User: The target is a GDSL-type esterase/lipase family protein from Clostridium ljungdahlii.

Target sequence: MFRDSLTDIGQWNELLNNPYILNRGISGDNTSGALNRLSEVIKLKPRKIFIMIGINDIGKGLSTNEITKNYSKILGRIKKDLPNTIIYVESVLPINKDLFKTNTSEKQIIDLNISLNKLCKSLSVQYIDLYHLFTLPNENKLSYKYTVSGLHINGDGYRVWRDALKPYLQ

Starting nanobody, numbered sequentially along the chain: QVQLQESGGGLVQPGGSLRLSCAASGDISGLTQSGWYRQSPGKQRELVATILSSGGTVHVYSVKGRFTISRENAKNAWYLQMNSLKPEDTGVYYCHAAQAGEPASWGQGTQVTVSS

In silico complex, binder last:
């Protein structure tokens, strides 16, 4: 899984060449699951935390407001318990509904990303716009170049992702 | 919505340089991306380089080390310095502006032709 799942630590360490990055996701993870497991992340005292979750929340029917409230709890807890940790929120990636059959709409993803950008500004948390790196020009659709399934990112997509994160790694 | 206008394209020999400019009609401080795409003959429009809101830059592999993107907030503009140009860099270059939740804004495009 590339979206809301644990990325293989070996893969990200190799791609980013940075041993201080901890990627803590679980396949099918959502904001409630992340909140429940946050104590485990906090115990590791990471210097930087990168967060991308929300597509599974949308799929479970949570509204933008509900997901944003959960994000606020997660970010607030990290800021309180880890005041020296730099937090980066990555936008939820687009999907390609030509390839991926789902009731999730492109608008739900867009609305969530608006809300996350606003929340990050209000909390002085950095927001990384990955969404527009992966869309087709003039569309809100995940580019066929970066996916076979319409949801999961392929190797070319991972390289774009890696390059977008590099400025924030050291 | 922000209106975008490219300039600086043209005909250049292999190994040459060009600097593209993108002028925006308004304040660019809220953009989450300020970038450049290109459309080569017979291909789809693709990302070349972009600047993220936190200042990080992304360049696609084929242009790394040769192209440099920069931005001047005071002038509502960003630029693409293209060095060591190759024939495969030929195409129409579009400036691109994105903001979370908004449709992207595009310029009209400027032609870059690398030919001996």
């Amino acid at each position: 899984m590339f979206r809301d799942s644990l990325t293989d630590i070996g893969q990200w360490n190799e791609l980013l060449n940075n041993p201080y990055i901890l990627n803590r996701g679980i396949s099918g993870d959502n904001t409630s699951g992340a909140l429940n497991r946050l104590s485990e992340v906090i115990k590791l005292k990471p210097r930087k935390i990168f967060i991308m979750i929300g597509i599974n929340d949308i799929g479970k029917g949570l509204s933008t407001n509900e997901i944003t409230k959960n994000y606020s709890k997660i970010l607030g807890r990290i800021k309180k318990d880890l005041p020296n940790t730099i937090i980066y929120v990555e936008s939820v990636l687009p999907i390609n509904k030509d390839l991926f059959k789902t009731n999730t709409s492109e608008k739900q993803i867009i609305d969530l990303n608006i809300s996350l950008n606003k929340l990050c500004k209000s909390l002085s948390v950095q927001y990384i716009d990955l969404y527009h790196l992966f869309t087709l020009p003039n569309e809100n659709k995940l580019s066929y170049k970066y996916t076979v399934s319409g949801l999961h990112i392929n190797g070319d997509g991972y390289r774009v992702w890696r390059d977008a994160l590099k400025p924030y790694l050291q | 919505q922000v209106q975008l206008q490219e300039s600086g394209g043209g005909l250049v020999q292999p190994g040459g340089s060009l600097r593209l400019s993108c002028a925006a009609s308004g304040d660019i401080s809220g953009l989450t991306q300020s970038g450049w795409y290109r459309q080569s003959p017979g291909k789809q429009r693709e990302l070349v380089a972009t600047i993220l809101s936190s200042g990080g830059t992304v360049h696609v592999y084929s242009v790394k080390g040769r192209f440099t993107i920069s931005r001047e907030n005071a002038k509502n503009a960003w630029y693409l310095q293209m060095n060591s140009l190759k024939p495969e860099d030929t195409g129409v270059y579009y400036c691109h502006a994105a903001q979370a939740g908004e449709p992207a804004s595009w310029g009209q495009g400027t032609q870059v032709t690398v030919s001996s």

All structures and binding effects here come from a structure prediction model, not from laboratory measurement.

What happens with T to S at position 32 and Q to N at 33 in CDR1, plus S to G at 54 in CDR2?

Expert: Predicted binding is about the same, so the starting design remains the reference. S32 and N33 still hydrogen-bond to the target's D129, though N33 gives up the glutamine's packing on D129, H132 and L133. G54 bonds to target Y168 through its backbone.

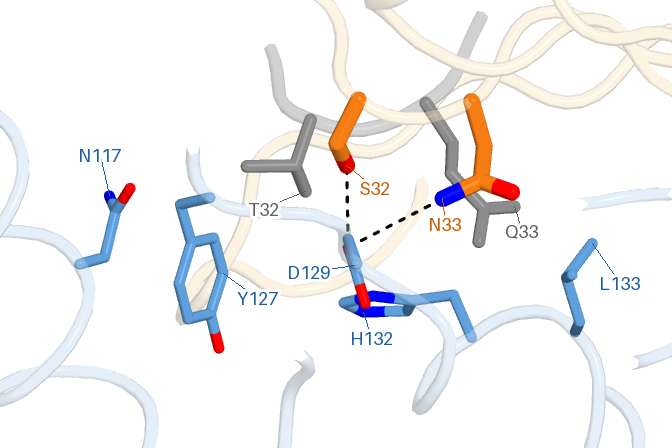
The mutations at 32 and 33 near target D129, with old side chains gray, new ones orange and target residues blue. Each close-up shows one of several predicted models, with close polar atoms joined by dashes; the text goes by what most predictions agree on, which may be fewer bonds.

User: And Q to A at position 33 alone?

Expert: This variant is far less likely to bind, by the model, and has no reliable pose. Alanine can neither reach as far as glutamine nor supply its amide for a hydrogen bond to the backbone of target D129, which may explain the loss.

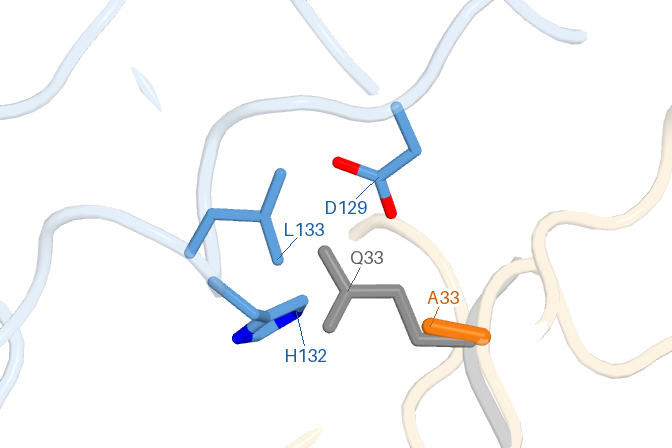
Q to A at position 33, with target D129, H132 and L133.

User: What about P to L at position 103, in CDR3?

Expert: That is predicted to stabilize the complex, and it becomes the reference. Proline makes no lasting contact, whereas leucine packs against E139 in a target loop. The binder's E102 and W106 also gain hydrogen bonds to target H132 and P137, so replacing the rigid proline may help CDR3 settle.

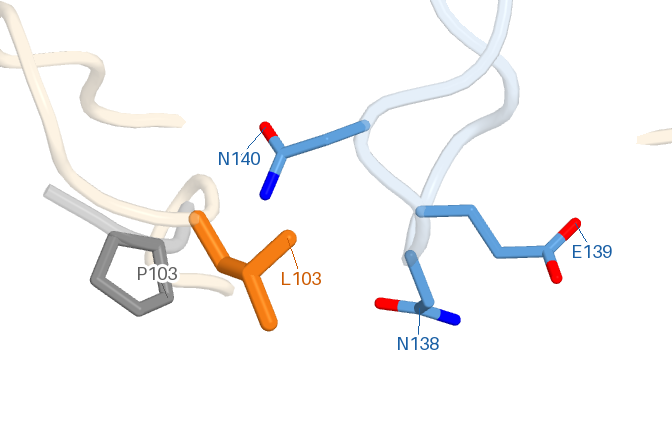
P to L at position 103, with target N138, E139 and N140.

User: Suppose CDR2 takes G to A at position 56 and T to I at 57, with L to V at 103.

Expert: The model rates this less likely to bind, so L103 stays. A56 rests on target P167 and Y168, and I57 only grazes P167. The shorter V103 meets target N138 instead of E139, and the binder's W106 loses its bond to P137. That shift could be the cost, but no mutation is isolated.

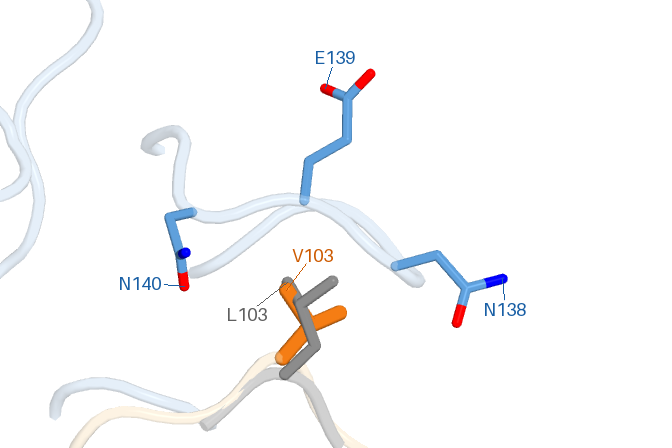
L to V at position 103, with target N138, E139 and N140.

User: How does L to F at position 52, in CDR2, fare?

Expert: It is more likely to bind, by the model, and is carried forward. Leucine packs only on target Y168, while phenylalanine also reaches I128, D129, L133 and A164. The broad ring seems to fill this largely hydrophobic patch, outweighing a lost hydrogen bond from the binder's S53 to target Y127.

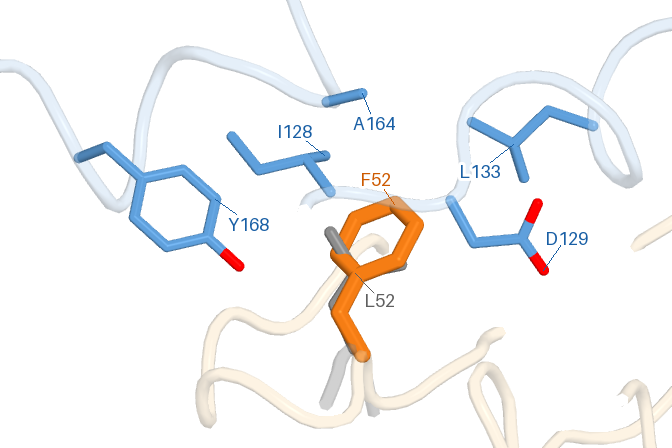
L to F at position 52, with target I128, D129, L133, A164 and Y168.

User: What does Q to N at position 33 do by itself?

Expert: Predicted stability hardly moves, and the reference keeps Q33. Asparagine preserves both the packing and the backbone hydrogen bond at target D129, and the binder's L47 picks up target L133. A shorter amide apparently serves where alanine does not.

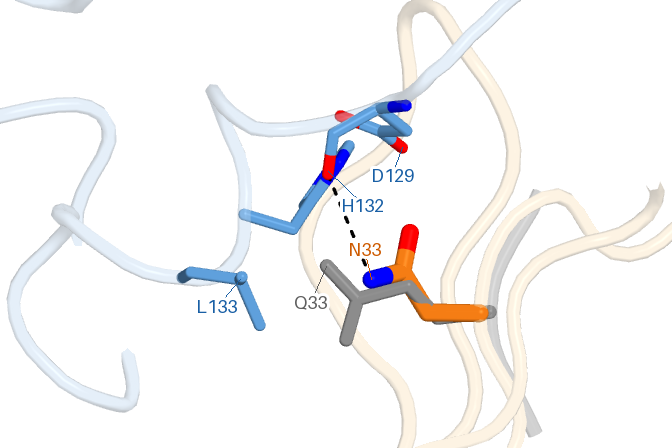
Q to N at position 33, with target D129, H132 and L133.

User: And A to V at position 100, in CDR3?

Expert: The model finds it about as likely to bind, so A100 stays. Alanine already sits against I114 and N117 on a target helix, and valine adds N113. Lost contacts between the binder's T32 and target Y127, and its G56 and target Y168, may offset that.

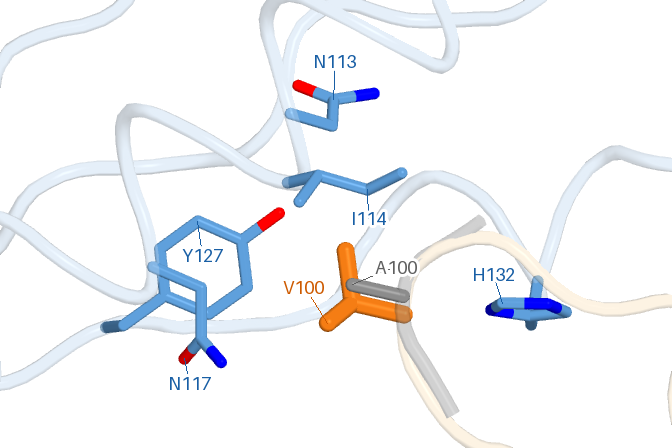
A to V at position 100, with target N113, I114 and N117.

User: What if S to T at position 54 joins G to A at 101 and E to K at 102, in CDR3?

Expert: Together they are predicted to destabilize the complex and are dropped. T54 keeps serine's contacts with target Q126 and Y168, A101 packs on target I114, which glycine only brushes, and K102 retains the backbone bond to target H132. These contacts don't explain the decline.

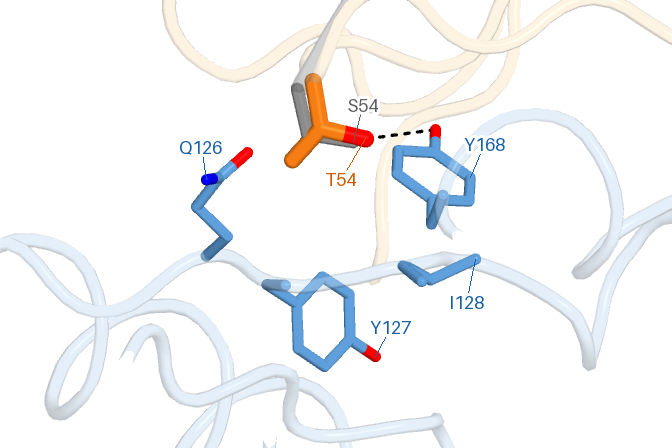
S to T at position 54, with target Q126, Y127, I128 and Y168.

User: How about F to Y at position 52?

Expert: Tyrosine makes binding less likely, by the model, so F52 remains. The ring still touches target I128 and Y168 but loses D129, L133 and A164, and the binder's S54 and G56 lose contacts too. The added hydroxyl probably fits poorly in this nonpolar patch and displaces CDR2.

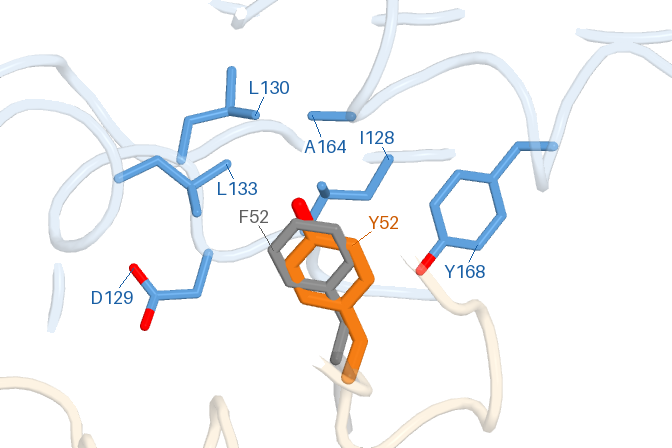
F to Y at position 52, with target I128, L133, A164 and Y168.

User: What about E to K at position 102 alone?

Expert: Predicted binding is essentially unchanged, and E102 stays. Either residue bonds to target H132 through its own backbone, which likely explains why reversing the charge matters little. It also suggests that the earlier decline involving K102 depends on T54 or A101.

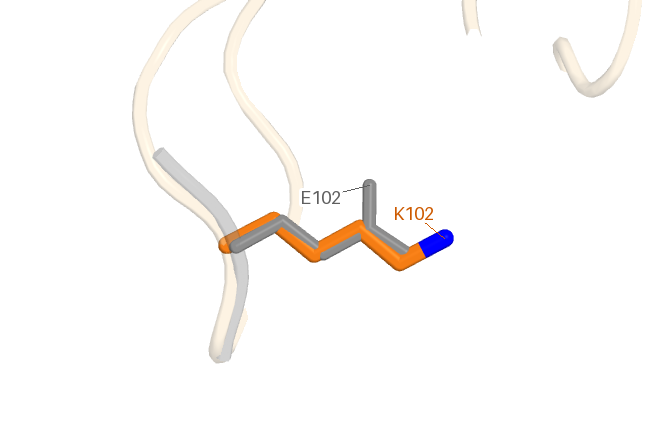
E to K at position 102, with no target residue close enough to draw.

User: Consider Q to R at position 33, T to Y at 50 in CDR2, and G to I at 101.

Expert: This is predicted to destabilize the complex severely, leaving no dependable pose. In the reference, Q33 bonds to target D129, T50 skims target L133, and G101 skims target I110 and I114. Each replacement is bulkier, so crowding is plausible, though no single mutation can be blamed.

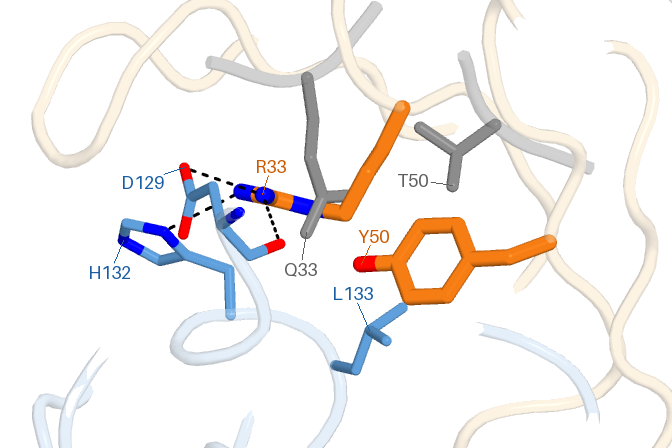
Q to R at position 33 and T to Y at 50, with target D129, H132 and L133.

User: And G to D at position 56, T to H at 57, and A to V at 98 in CDR3?

Expert: By the model, the variant is much less likely to bind, and it cannot be placed with confidence. The reference's G56 bonds through its backbone to target Y168, T57 grazes P167, and A98 lies against H132. Positions 56 and 98 may lack room for these larger side chains.

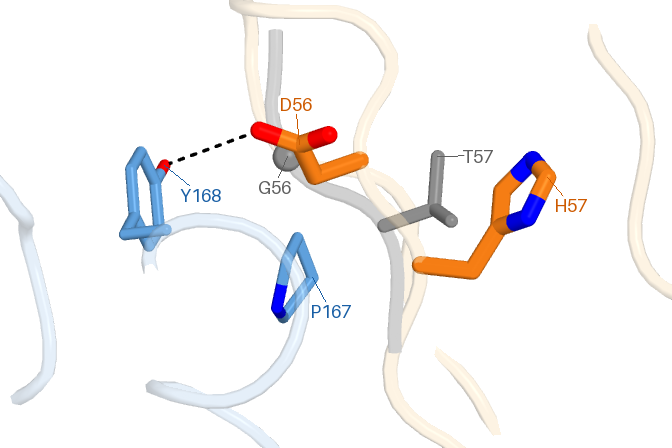
G to D at position 56 and T to H at 57, with target P167 and Y168.

User: What about G to A at position 56, with Q to I at 99 and G to P at 101 in CDR3?

Expert: A large destabilization is predicted, with no trustworthy pose. Q99 and G101 only lightly touch the target, near H132 and I114 respectively, but proline could distort their loop. An earlier variant holds a pose with A56, so suspicion falls more on the CDR3 mutations.

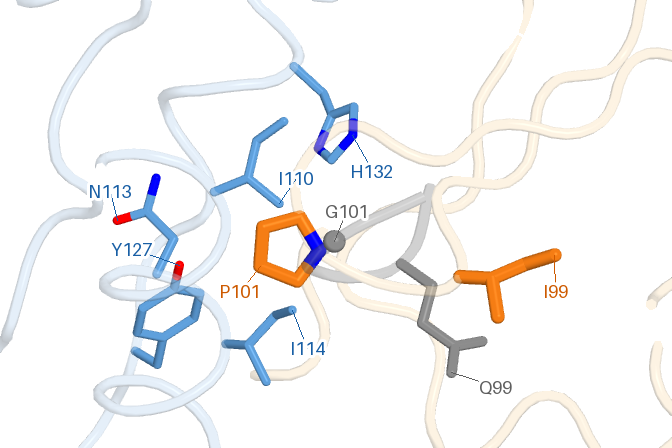
Q to I at position 99 and G to P at 101, laid onto the earlier design's pose near target I110, I114 and H132.

User: How does S to D at position 54 compare?

Expert: It is neither more nor less likely to bind, by the model, and is not kept. Aspartate can accept a hydrogen bond from target Y168 and packs on Q126 and Y168 as serine does. The binder's G56 and W106 lose bonds to target Y168 and N138 without evident cost.

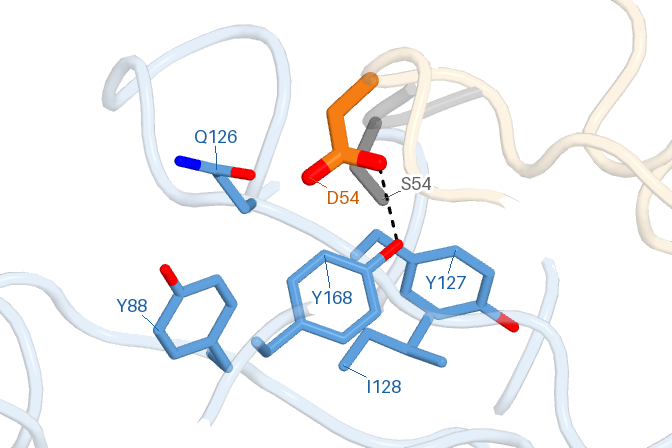
S to D at position 54, with target Q126, Y127, I128 and Y168.

User: Take S to R at position 53 in CDR2, with A to V at 100 and A to I at 104 in CDR3.

Expert: Predicted stability stays level, so the reference stands. R53 finds no steady partner, V100 again adds target N113, and I104 packs on target H132. The binder's K64 gains a salt bridge to target D163, but its T32, Q33 and F52 each lose some packing, so the effects may cancel.

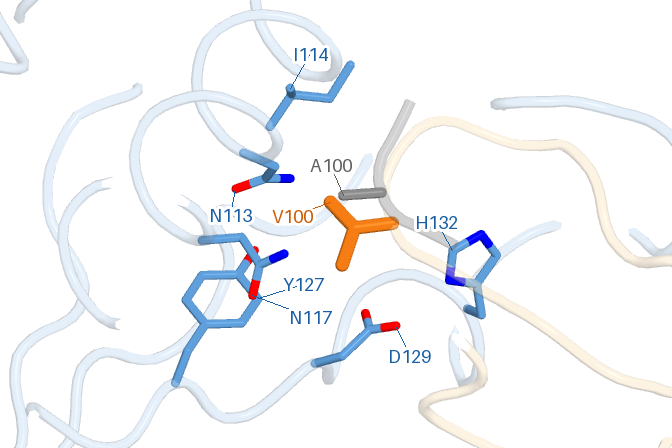
A to V at position 100, with target N113, I114 and N117.

User: What of T to S at position 32, with S to D at 53 and G to T at 55 in CDR2?

Expert: The combination is predicted to destabilize the complex and is set aside. S32 keeps target D129 but loses Y127, D53 barely reaches Y127, and T55 meets target K121. The binder's S54 shifts from target Y168 to Y127, and its F52 loses D129, suggesting that CDR2 slips from its seat.

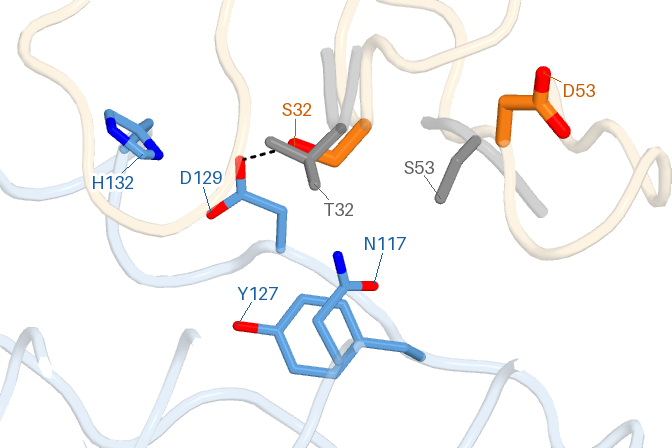
T to S at position 32 and S to D at 53, with target N117, Y127, D129 and H132.

User: And Q to N at position 33, S to D at 54 and T to K at 57 together?

Expert: This variant is more likely to bind, by the model, and becomes the reference. N33 now only brushes target D129, H132 and L133, D54 keeps target Q126 and Y168, and K57 grazes target P167 as threonine does. The binder's L47 and V58 gain packing on target L133 and P167. N33 and D54 are each neutral alone, so K57 or the combination may be responsible, though the contacts don't settle which.

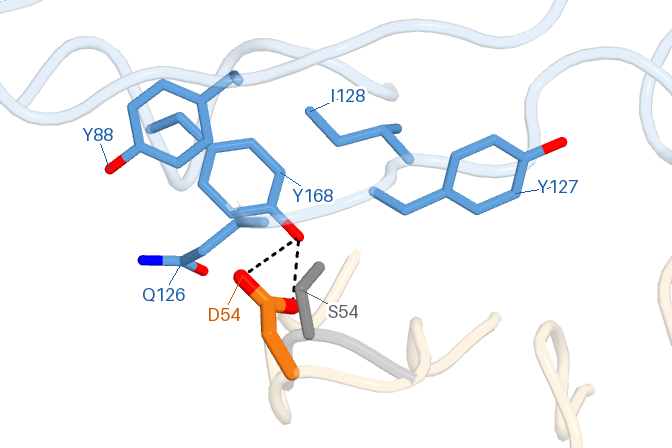
S to D at position 54, with target Q126, Y127, I128 and Y168.

User: What does T to Q at position 32 do?

Expert: The model predicts a less stable complex, so T32 stays. Glutamine still packs on target Y127 and D129, but its hydrogen bond goes to N117 instead of D129, and the binder's A100 loses N117. The longer side chain seems to overshoot threonine's partner.

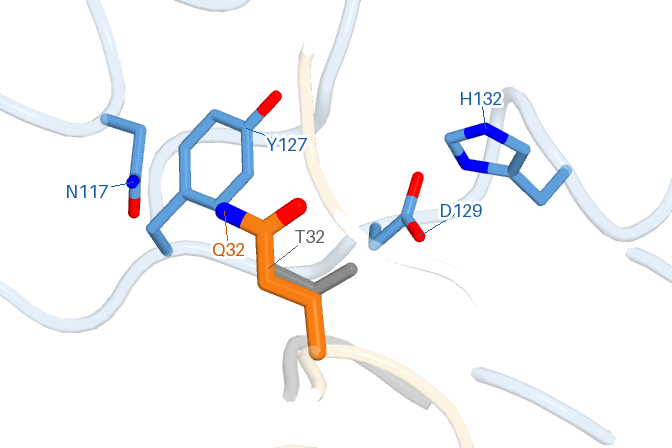
T to Q at position 32, with target N117, Y127, D129 and H132.

User: Which design is best overall?

Expert: The one carrying N33, F52, D54, K57 and L103. By the model, it is far more likely to bind than the starting design, and its interface is predicted with confidence.

Final sequence: QVQLQESGGGLVQPGGSLRLSCAASGDISGLTNSGWYRQSPGKQRELVATIFSDGGKVHVYSVKGRFTISRENAKNAWYLQMNSLKPEDTGVYYCHAAQAGELASWGQGTQVTVSS

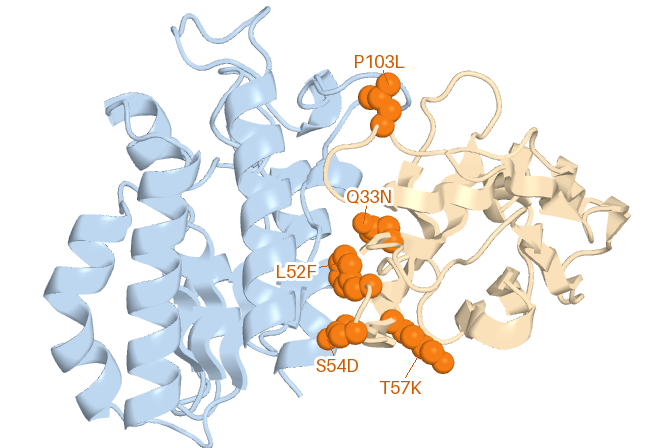
The final complex, with the target pale blue, the binder pale orange and side chains that differ from the start as orange spheres.

User: What does this target want from a binder?

Expert: The predictions favor phenylalanine at binder position 52, against the target's hydrophobic patch of I128, L133, A164 and Y168, and leucine at 103, reaching target E139. They favor a short hydroxyl side chain at 32 for target D129, an amide at 33 even when its contact is light, and serine or aspartate at 54 for target Y168. The binder's L47, V58, A98, A100 and W106 supply surrounding packing, while 102 bonds through its backbone and tolerates either charge. K57 is favored as tested, alongside N33 and D54.

The predictions argue against tyrosine at 52, alanine at 33 and glutamine at 32. Replacing the glycines at 55, 56 or 101 also warrants caution: every such variant is less likely to bind, by the model, although each carries other mutations too.